Side-chain edits in a nanobody modelled against a bacterial cytochrome c domain

The target was a cytochrome c domain-containing protein from Pseudomonadota, possibly represented here by a single domain. The site combined helical surface with neighbouring loops and mixed charged, polar and hydrophobic side chains. All structures and binding changes described below were computed predictions, not experimental observations.

Target sequence: MGFTTRLRPLTVSLLLFSATAIQAEIPSPDSDESIAKGSELYMHFCTECHGKDGRALMDVISDATDLTDPDVYYNGSTREDIYRSISDGAGVGMPPWKTQLSDEQDIWHLVNFIRSLWTEEQRSAQ

Starting nanobody sequence: QVQLAETGGGLVQPGGARTLSCAASESILSFEMIGWYRQAPGKPRELVAEITGVGYTSYGDSLKGRFTISRDNAANTVNLQMNNLAPEDTALYYCNAFAFINREAQDYWGQGTQVTVSS

Modelled complex:
């Protein structure tokens, strides 16, 4: 008569903290972290013209684009189109932002936030 | 249901100071933006000051640096320090909070607190 005691193997997960600099990497479009960073930038820089909700319904401030409707974007609504519109400007009233948003990641965070205002159908079409 | 409660209003002499406080029924860190608007009789409502979750601030153009917004996370309040008050600052002051809830824009307003600067 022998007792066999099952011992669970102790797995020691070694967390390797690699300090690899991944330059010019575009943040994931569905990243909650990127969308949250984009929201902070948007609230600081963009709401005077586009409104807090992106709809540009503030009738006393501007004729800015309704960001919740990708069909009305002057320069198109792909992620790269939105990036260029923020970086380089769009139309008469949207200035270039690349000098004020010097970290390219910040412009991509704004792109991800703006796309988060769309429906799932709208995001899937792009 | 989010509720915002303003305190600190009242009568003040020209050149005086006053601190308004907004208490929220939810954590103030859950809002994308929280701050203060004002409306004088017969005038449109205007931005006074607002602050984001990480602490970016914005001020209305007409305030000339006399007002300061701050958060008190421990008290769960957003405070407006008003200095060098003048009769043109007489208005009903509203707390406002903005958030996205399930991707839907939500905009919350307090009842307002009256600040009256004697002429």

Numbering is sequential along each chain, not by an antibody scheme. At the outset, the nanobody's CDR1 lay against target Met43, its CDR2 met Glu40 and His44, and its CDR3 reached from Met43 to Leu117. Binder Tyr37, Glu50 and Asn96 made polar contacts with target Lys52. Each mutant was built on, and compared with, the best design so far, called the working design.

The first mutant was E50K/F100D. Binder Glu50, in CDR2, had formed a salt bridge with target Lys52, while Phe100, in CDR3, had rested against Asp53, Phe113 and Leu117. Predicted binding deteriorated sharply, and no reliable complex emerged. Either edit could have been responsible, since each set like charges together, and the aspartate also removed hydrophobic cover.

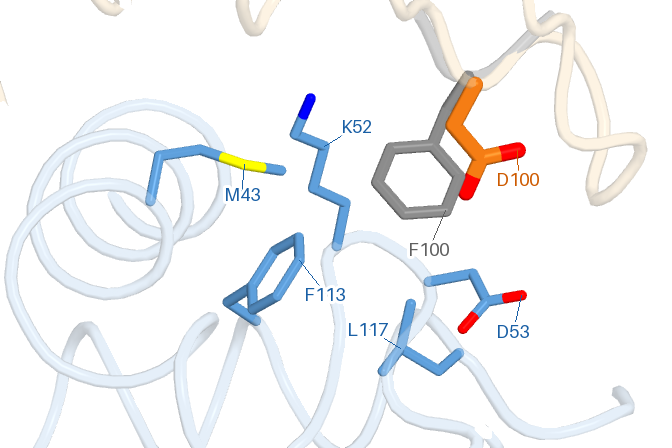
F100D superimposed on the earlier pose near Asp53, Phe113 and Leu117, with the old side chain gray, the new one orange and target residues blue. In every panel, a dashed line is a polar contact in that particular model; a bond that most other predictions lack is treated as absent in the text.

In M33W/T57A, CDR1 lost the methionine that lay against target Met43, and CDR2 lost a threonine that grazed His44. The modelled hold on the target was far weaker, with the binder's placement uncertain. A rigid indole may not have fitted where flexible methionine had, although the alanine's effect was not separated.

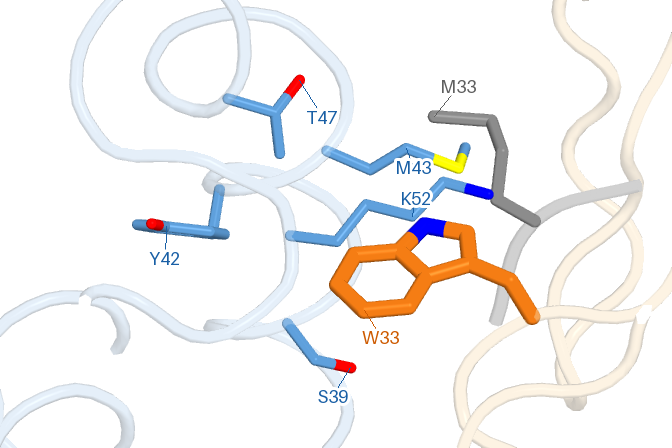
M33W near target Tyr42, Met43 and Lys52.

V54G/N102G removed two side chains. Binder Val54, in CDR2, had touched target Glu40 and shared a backbone hydrogen bond with it, whereas Asn102, in CDR3, had no lasting partner. Predicted affinity improved, and this became the working design. Gly54 kept the hydrogen bond, binder Tyr56 gained contact with Glu40 and Leu41, and binder Arg103 no longer lay near target Arg123. The loops may have settled more comfortably, but neither glycine could be credited alone.

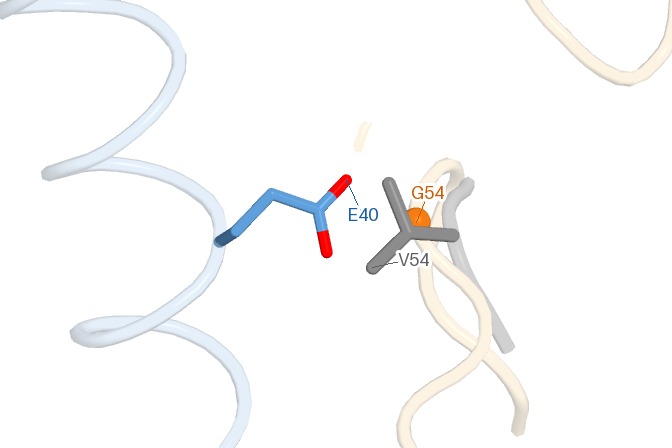
V54G beside target Glu40.

F98K/F100Y altered both CDR3 phenylalanines, the first of which had spanned target Met43, Lys52 and Asp53, and the second Asp53, Phe113 and Leu117. It produced much looser predicted binding and no dependable pose. Lysine beside Lys52 was a plausible cause, as was a hydroxyl pushed into a hydrophobic patch.

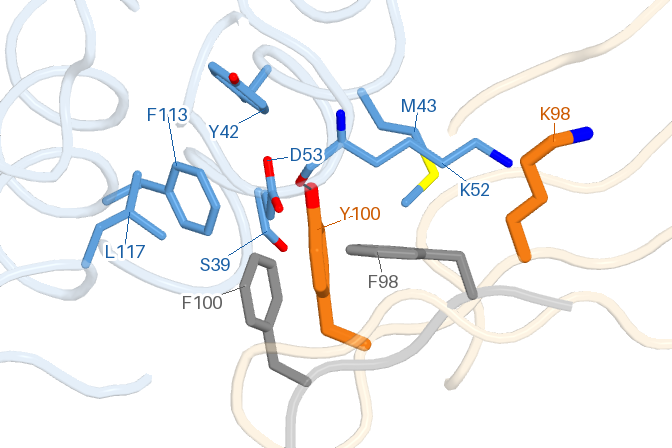
F100Y and F98K near target Met43, Lys52, Asp53, Phe113 and Leu117.

Y56L/S58N changed CDR2, where Tyr56 had leaned on target Glu40, Leu41 and His44, and Ser58 had only brushed His44. The binder was predicted to bind more tightly, and both edits were carried forward. Leu56 retained just the His44 contact, while Asn58 hydrogen-bonded to His44 and the Met43 backbone. The longer amide probably reached partners that serine could not, though the leucine may also have helped.

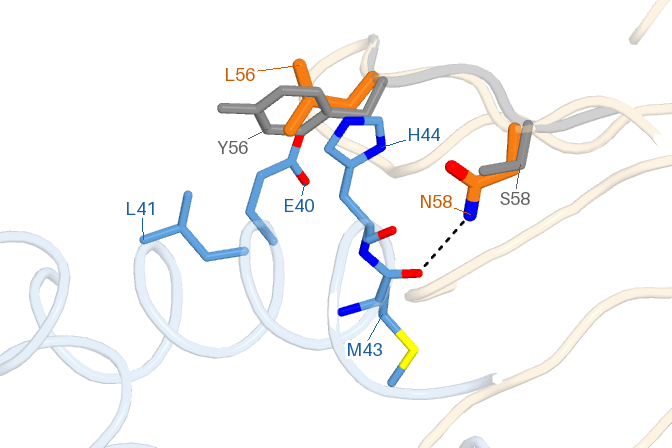
Y56L and S58N with target Glu40, Leu41, Met43 and His44.

E32S/F98S/R103E touched CDR1 and CDR3. Binder Glu32 had contacted target Met43, Phe98 had covered Met43, Lys52 and Asp53, and Arg103 now lay against Thr119. Computed binding fell steeply, and the complex was left undefined. Loss of the central aromatic ring seemed a likely cause, though the other edits were confounded with it.

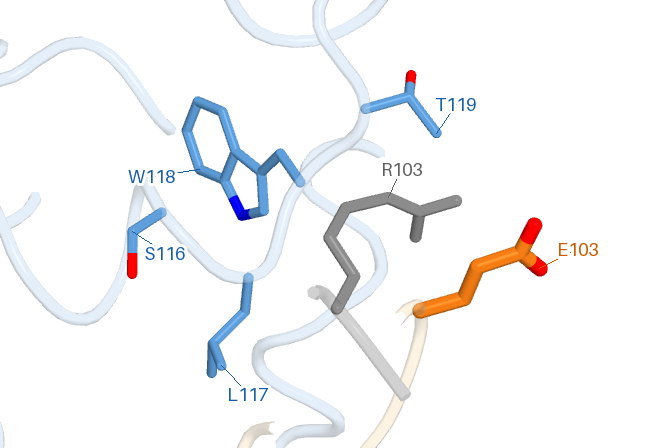
R103E overlaid on the earlier pose beside target Ser116, Leu117, Trp118 and Thr119.

E32N/R103G again replaced the binder residues that met target Met43 and Thr119, respectively. The predicted hold was essentially unchanged, and the working design stood. Asn32 kept the Met43 contact and added a hydrogen bond to Ser39, while Gly103 made no steady contact. Binder Asn58 gained a bond to the His44 backbone, but binder Asp61 approached the like-charged target Glu48. Gains and losses may have cancelled.

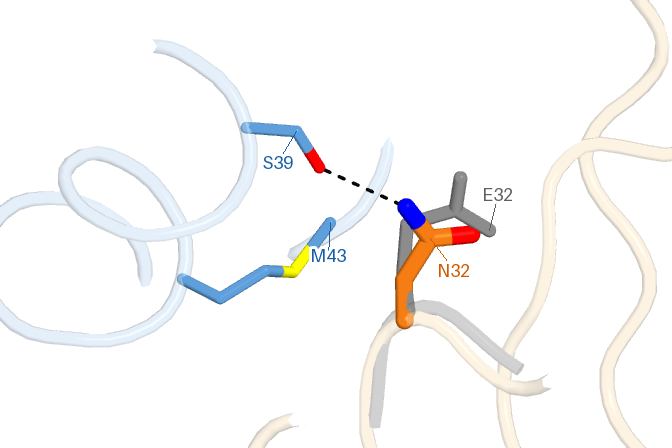
E32N with target Ser39 and Met43.

In T57I/N58Y, the CDR2 residues replaced were a threonine at the edge of target His44 and the asparagine bonded to His44 and the Met43 backbone. Predicted affinity weakened greatly. Ile57 had no stable partner, and Tyr58 touched and hydrogen-bonded to His44 but lost the Met43 bond. This suggested that a compact amide suited the spot better than a ring, although isoleucine could have shared the blame.

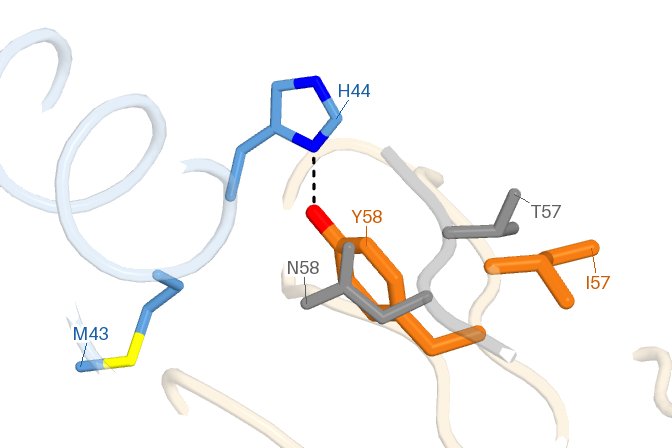
N58Y and T57I beside target Met43 and His44.

T52S/R103H changed a CDR2 threonine hydrogen-bonded to target Glu40 and the CDR3 arginine beside Thr119. Relative to the working design, it gave far looser modelled binding. Ser52 kept the Glu40 bond, and His103 bonded to the Ser116 backbone. These contacts did not explain so large a loss.

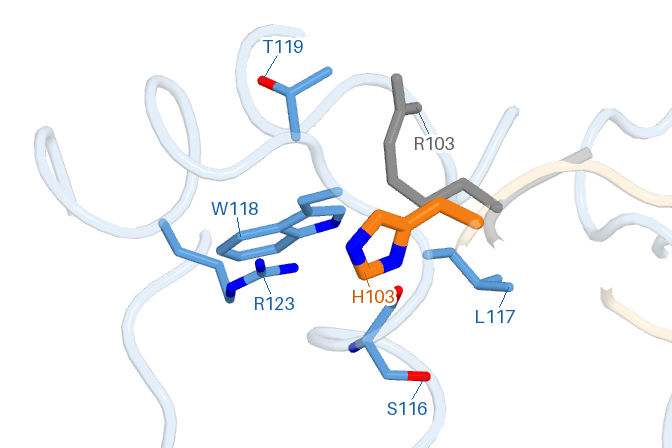
R103H near target Ser116, Leu117, Thr119 and Arg123.

L56V/N96F/F98T replaced binder Leu56, which lay on target His44, Asn96, by then only marginally touching Lys52, and Phe98, which covered Met43, Lys52 and Asp53. The binder appeared in the prediction to bind much less tightly and could not be placed reliably. A new ring at position 96 apparently did not compensate for the one removed at 98, and valine also had less reach than leucine.

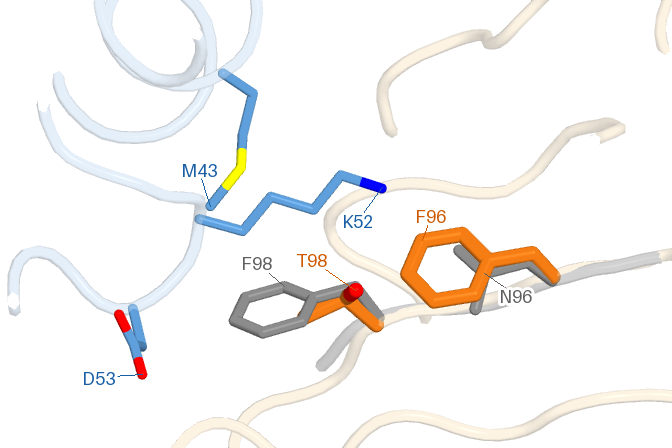
F98T and N96F mapped onto the earlier pose near target Met43, Lys52 and Asp53.

E32N/G53P/G54A combined the CDR1 asparagine with two CDR2 edits. Glu32 had contacted target Met43, Gly53 had skimmed Glu40, and Gly54 had held Glu40 through a backbone hydrogen bond. Predicted binding improved, and all three edits entered the working design. Asn32 again bonded to Ser39 while touching Met43, Pro53 stayed peripheral, and Ala54 added packing against Glu40 to the retained bond. Binder Met33 lost a contact with Lys52. Replacing two glycines may have steadied the loop, but no single edit was isolated.

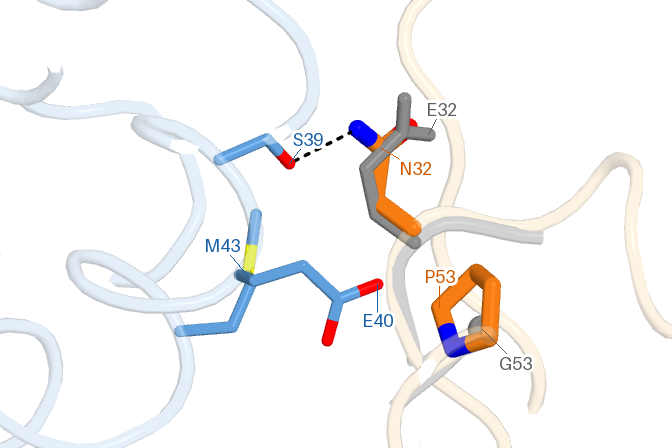
E32N and G53P with target Ser39, Glu40 and Met43.

F98W/R103F placed new aromatic groups in CDR3. Phe98 had sat over target Met43, Lys52 and Asp53, and Arg103 by now stretched along Leu117, Trp118 and Thr119. The computed hold was much weaker, and no convincing arrangement was found. Tryptophan may have been too large for the space that phenylalanine filled, though the arginine's loss could have contributed.

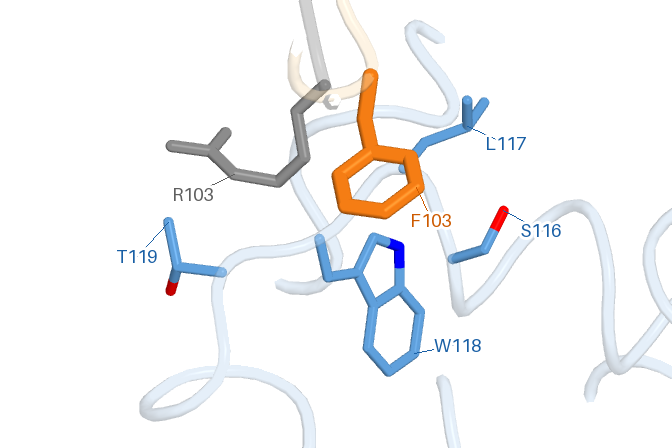
R103F superimposed on the earlier pose beside target Ser116, Leu117, Trp118 and Thr119.

L56F/T57N/R103F replaced the same arginine along with binder Leu56, now touching target Glu40 and His44, and Thr57, now sharing a backbone hydrogen bond with His44. Predicted affinity weakened. Phe56 kept both partners, but Asn57 only grazed His44, and Phe103 retained Leu117 and Thr119 without Trp118. A new contact between binder Ala105 and target Asp53 apparently did not offset these losses. Because a complex persisted with R103F, the tryptophan became the likelier cause of the preceding mutant's undefined pose.

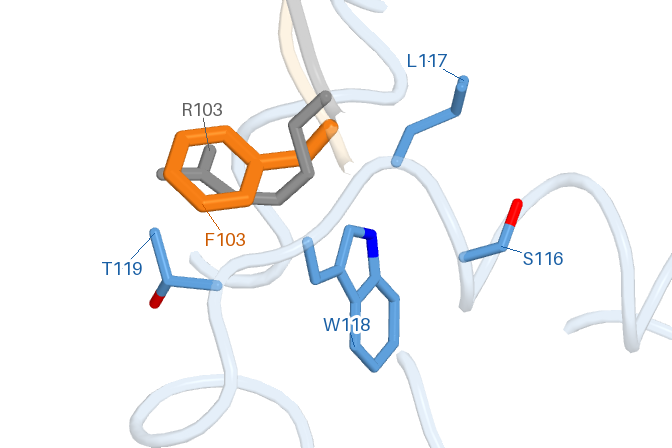
R103F with target Ser116, Leu117, Trp118 and Thr119.

N32M/L56Y/N58K exchanged the leucine against target Glu40 and His44 and two hydrogen-bonding asparagines, Asn32 at Ser39 and Asn58 at Met43 and His44. It produced far looser predicted binding, without a trustworthy pose. Tyrosine had been accommodated at position 56 earlier, so loss of the amides seemed the more probable explanation.

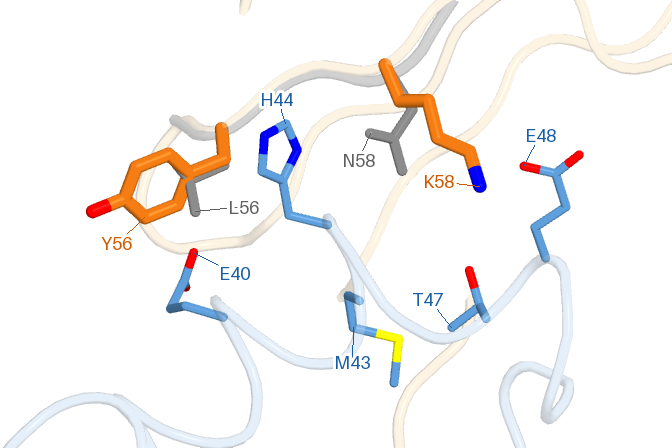
N58K and L56Y overlaid on the earlier pose near target Glu40, Met43, His44 and Glu48.

P53F/G55I enlarged two CDR2 residues that had only light contact with target Glu40. The binder was predicted to bind much less tightly. Phe53 made a backbone hydrogen bond to Glu40 and binder Phe100 gained Met43, but Ile55 found no steady partner and binder Thr52 lost its packing against Glu40. The bulky side chains may have distorted the turn.

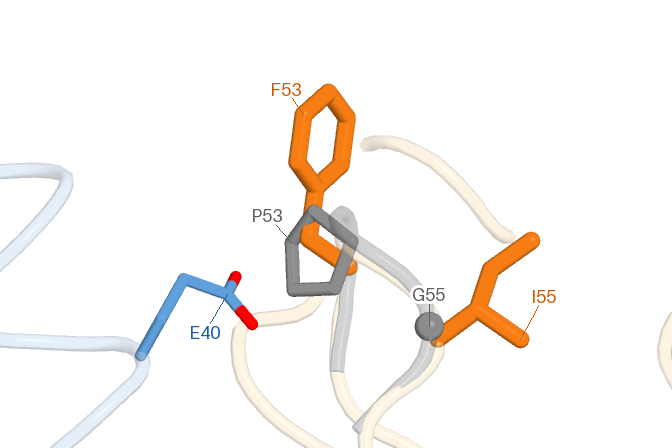
P53F and G55I beside target Glu40.

G55A/F98Y added a methyl group to the CDR2 glycine bordering target Glu40 and a hydroxyl to the CDR3 ring over Met43, Lys52 and Asp53. Modelled binding deteriorated. Ala55 made no lasting contact, while Tyr98 stayed against Met43 and Lys52 and exchanged packing on Asp53 for a bond to its backbone. Binder Pro53 and Phe100 gained contact with Glu40 and Met43, respectively. The contacts offered no clear explanation, though burial of the hydroxyl or strain at a turn suited to glycine was possible.

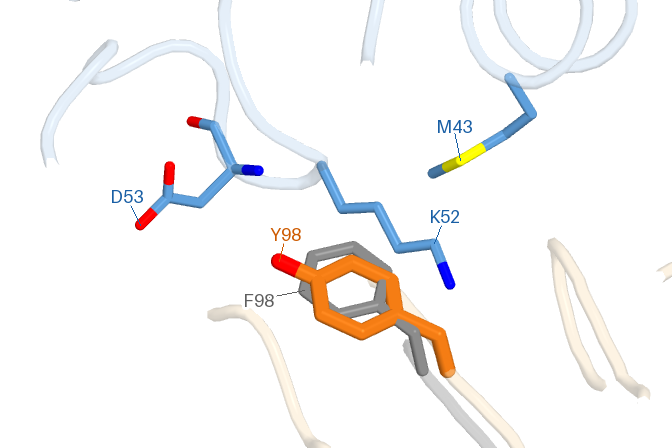
F98Y with target Met43, Lys52 and Asp53.

The best design overall was therefore the one reached with E32N/G53P/G54A. It differed from the start by E32N/G53P/V54A/Y56L/S58N/N102G, had a confidently modelled interface and was predicted to bind far more tightly.

Final nanobody sequence: QVQLAETGGGLVQPGGARTLSCAASESILSFNMIGWYRQAPGKPRELVAEITPAGLTNYGDSLKGRFTISRDNAANTVNLQMNNLAPEDTALYYCNAFAFIGREAQDYWGQGTQVTVSS

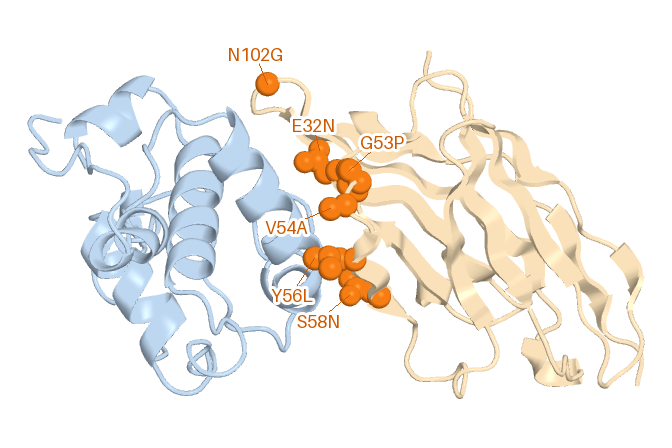
The final complex, with the target pale blue, the binder pale orange and side chains differing from the start as orange spheres.

Because every mutant combined edits, the preferences at individual positions remained inferences. The predictions favored a hydrophobic centre, with binder Phe98 over target Met43, Lys52 and Asp53, Phe100 against Asp53, Phe113 and Leu117, and flexible Met33 beside Met43. Target Lys52 was best met by an acid at binder position 50, supported by framework Tyr37. Around this centre they favored compact polar groups: Asn32 for target Ser39, Thr52 for Glu40, and Thr57 and Asn58 for His44, with Asn58 also reaching the Met43 backbone. The turn at Glu40 was best served by Pro53, Ala54 and Gly55, followed by a medium-sized hydrophobic residue such as Leu56. Arg103 usefully spanned target Leu117 to Thr119, although one mutant lost it without net cost. The predictions argued against replacing either phenylalanine, placing like charges opposite target Lys52 or Asp53, and adding bulk at binder positions 33, 53, 55 or 58.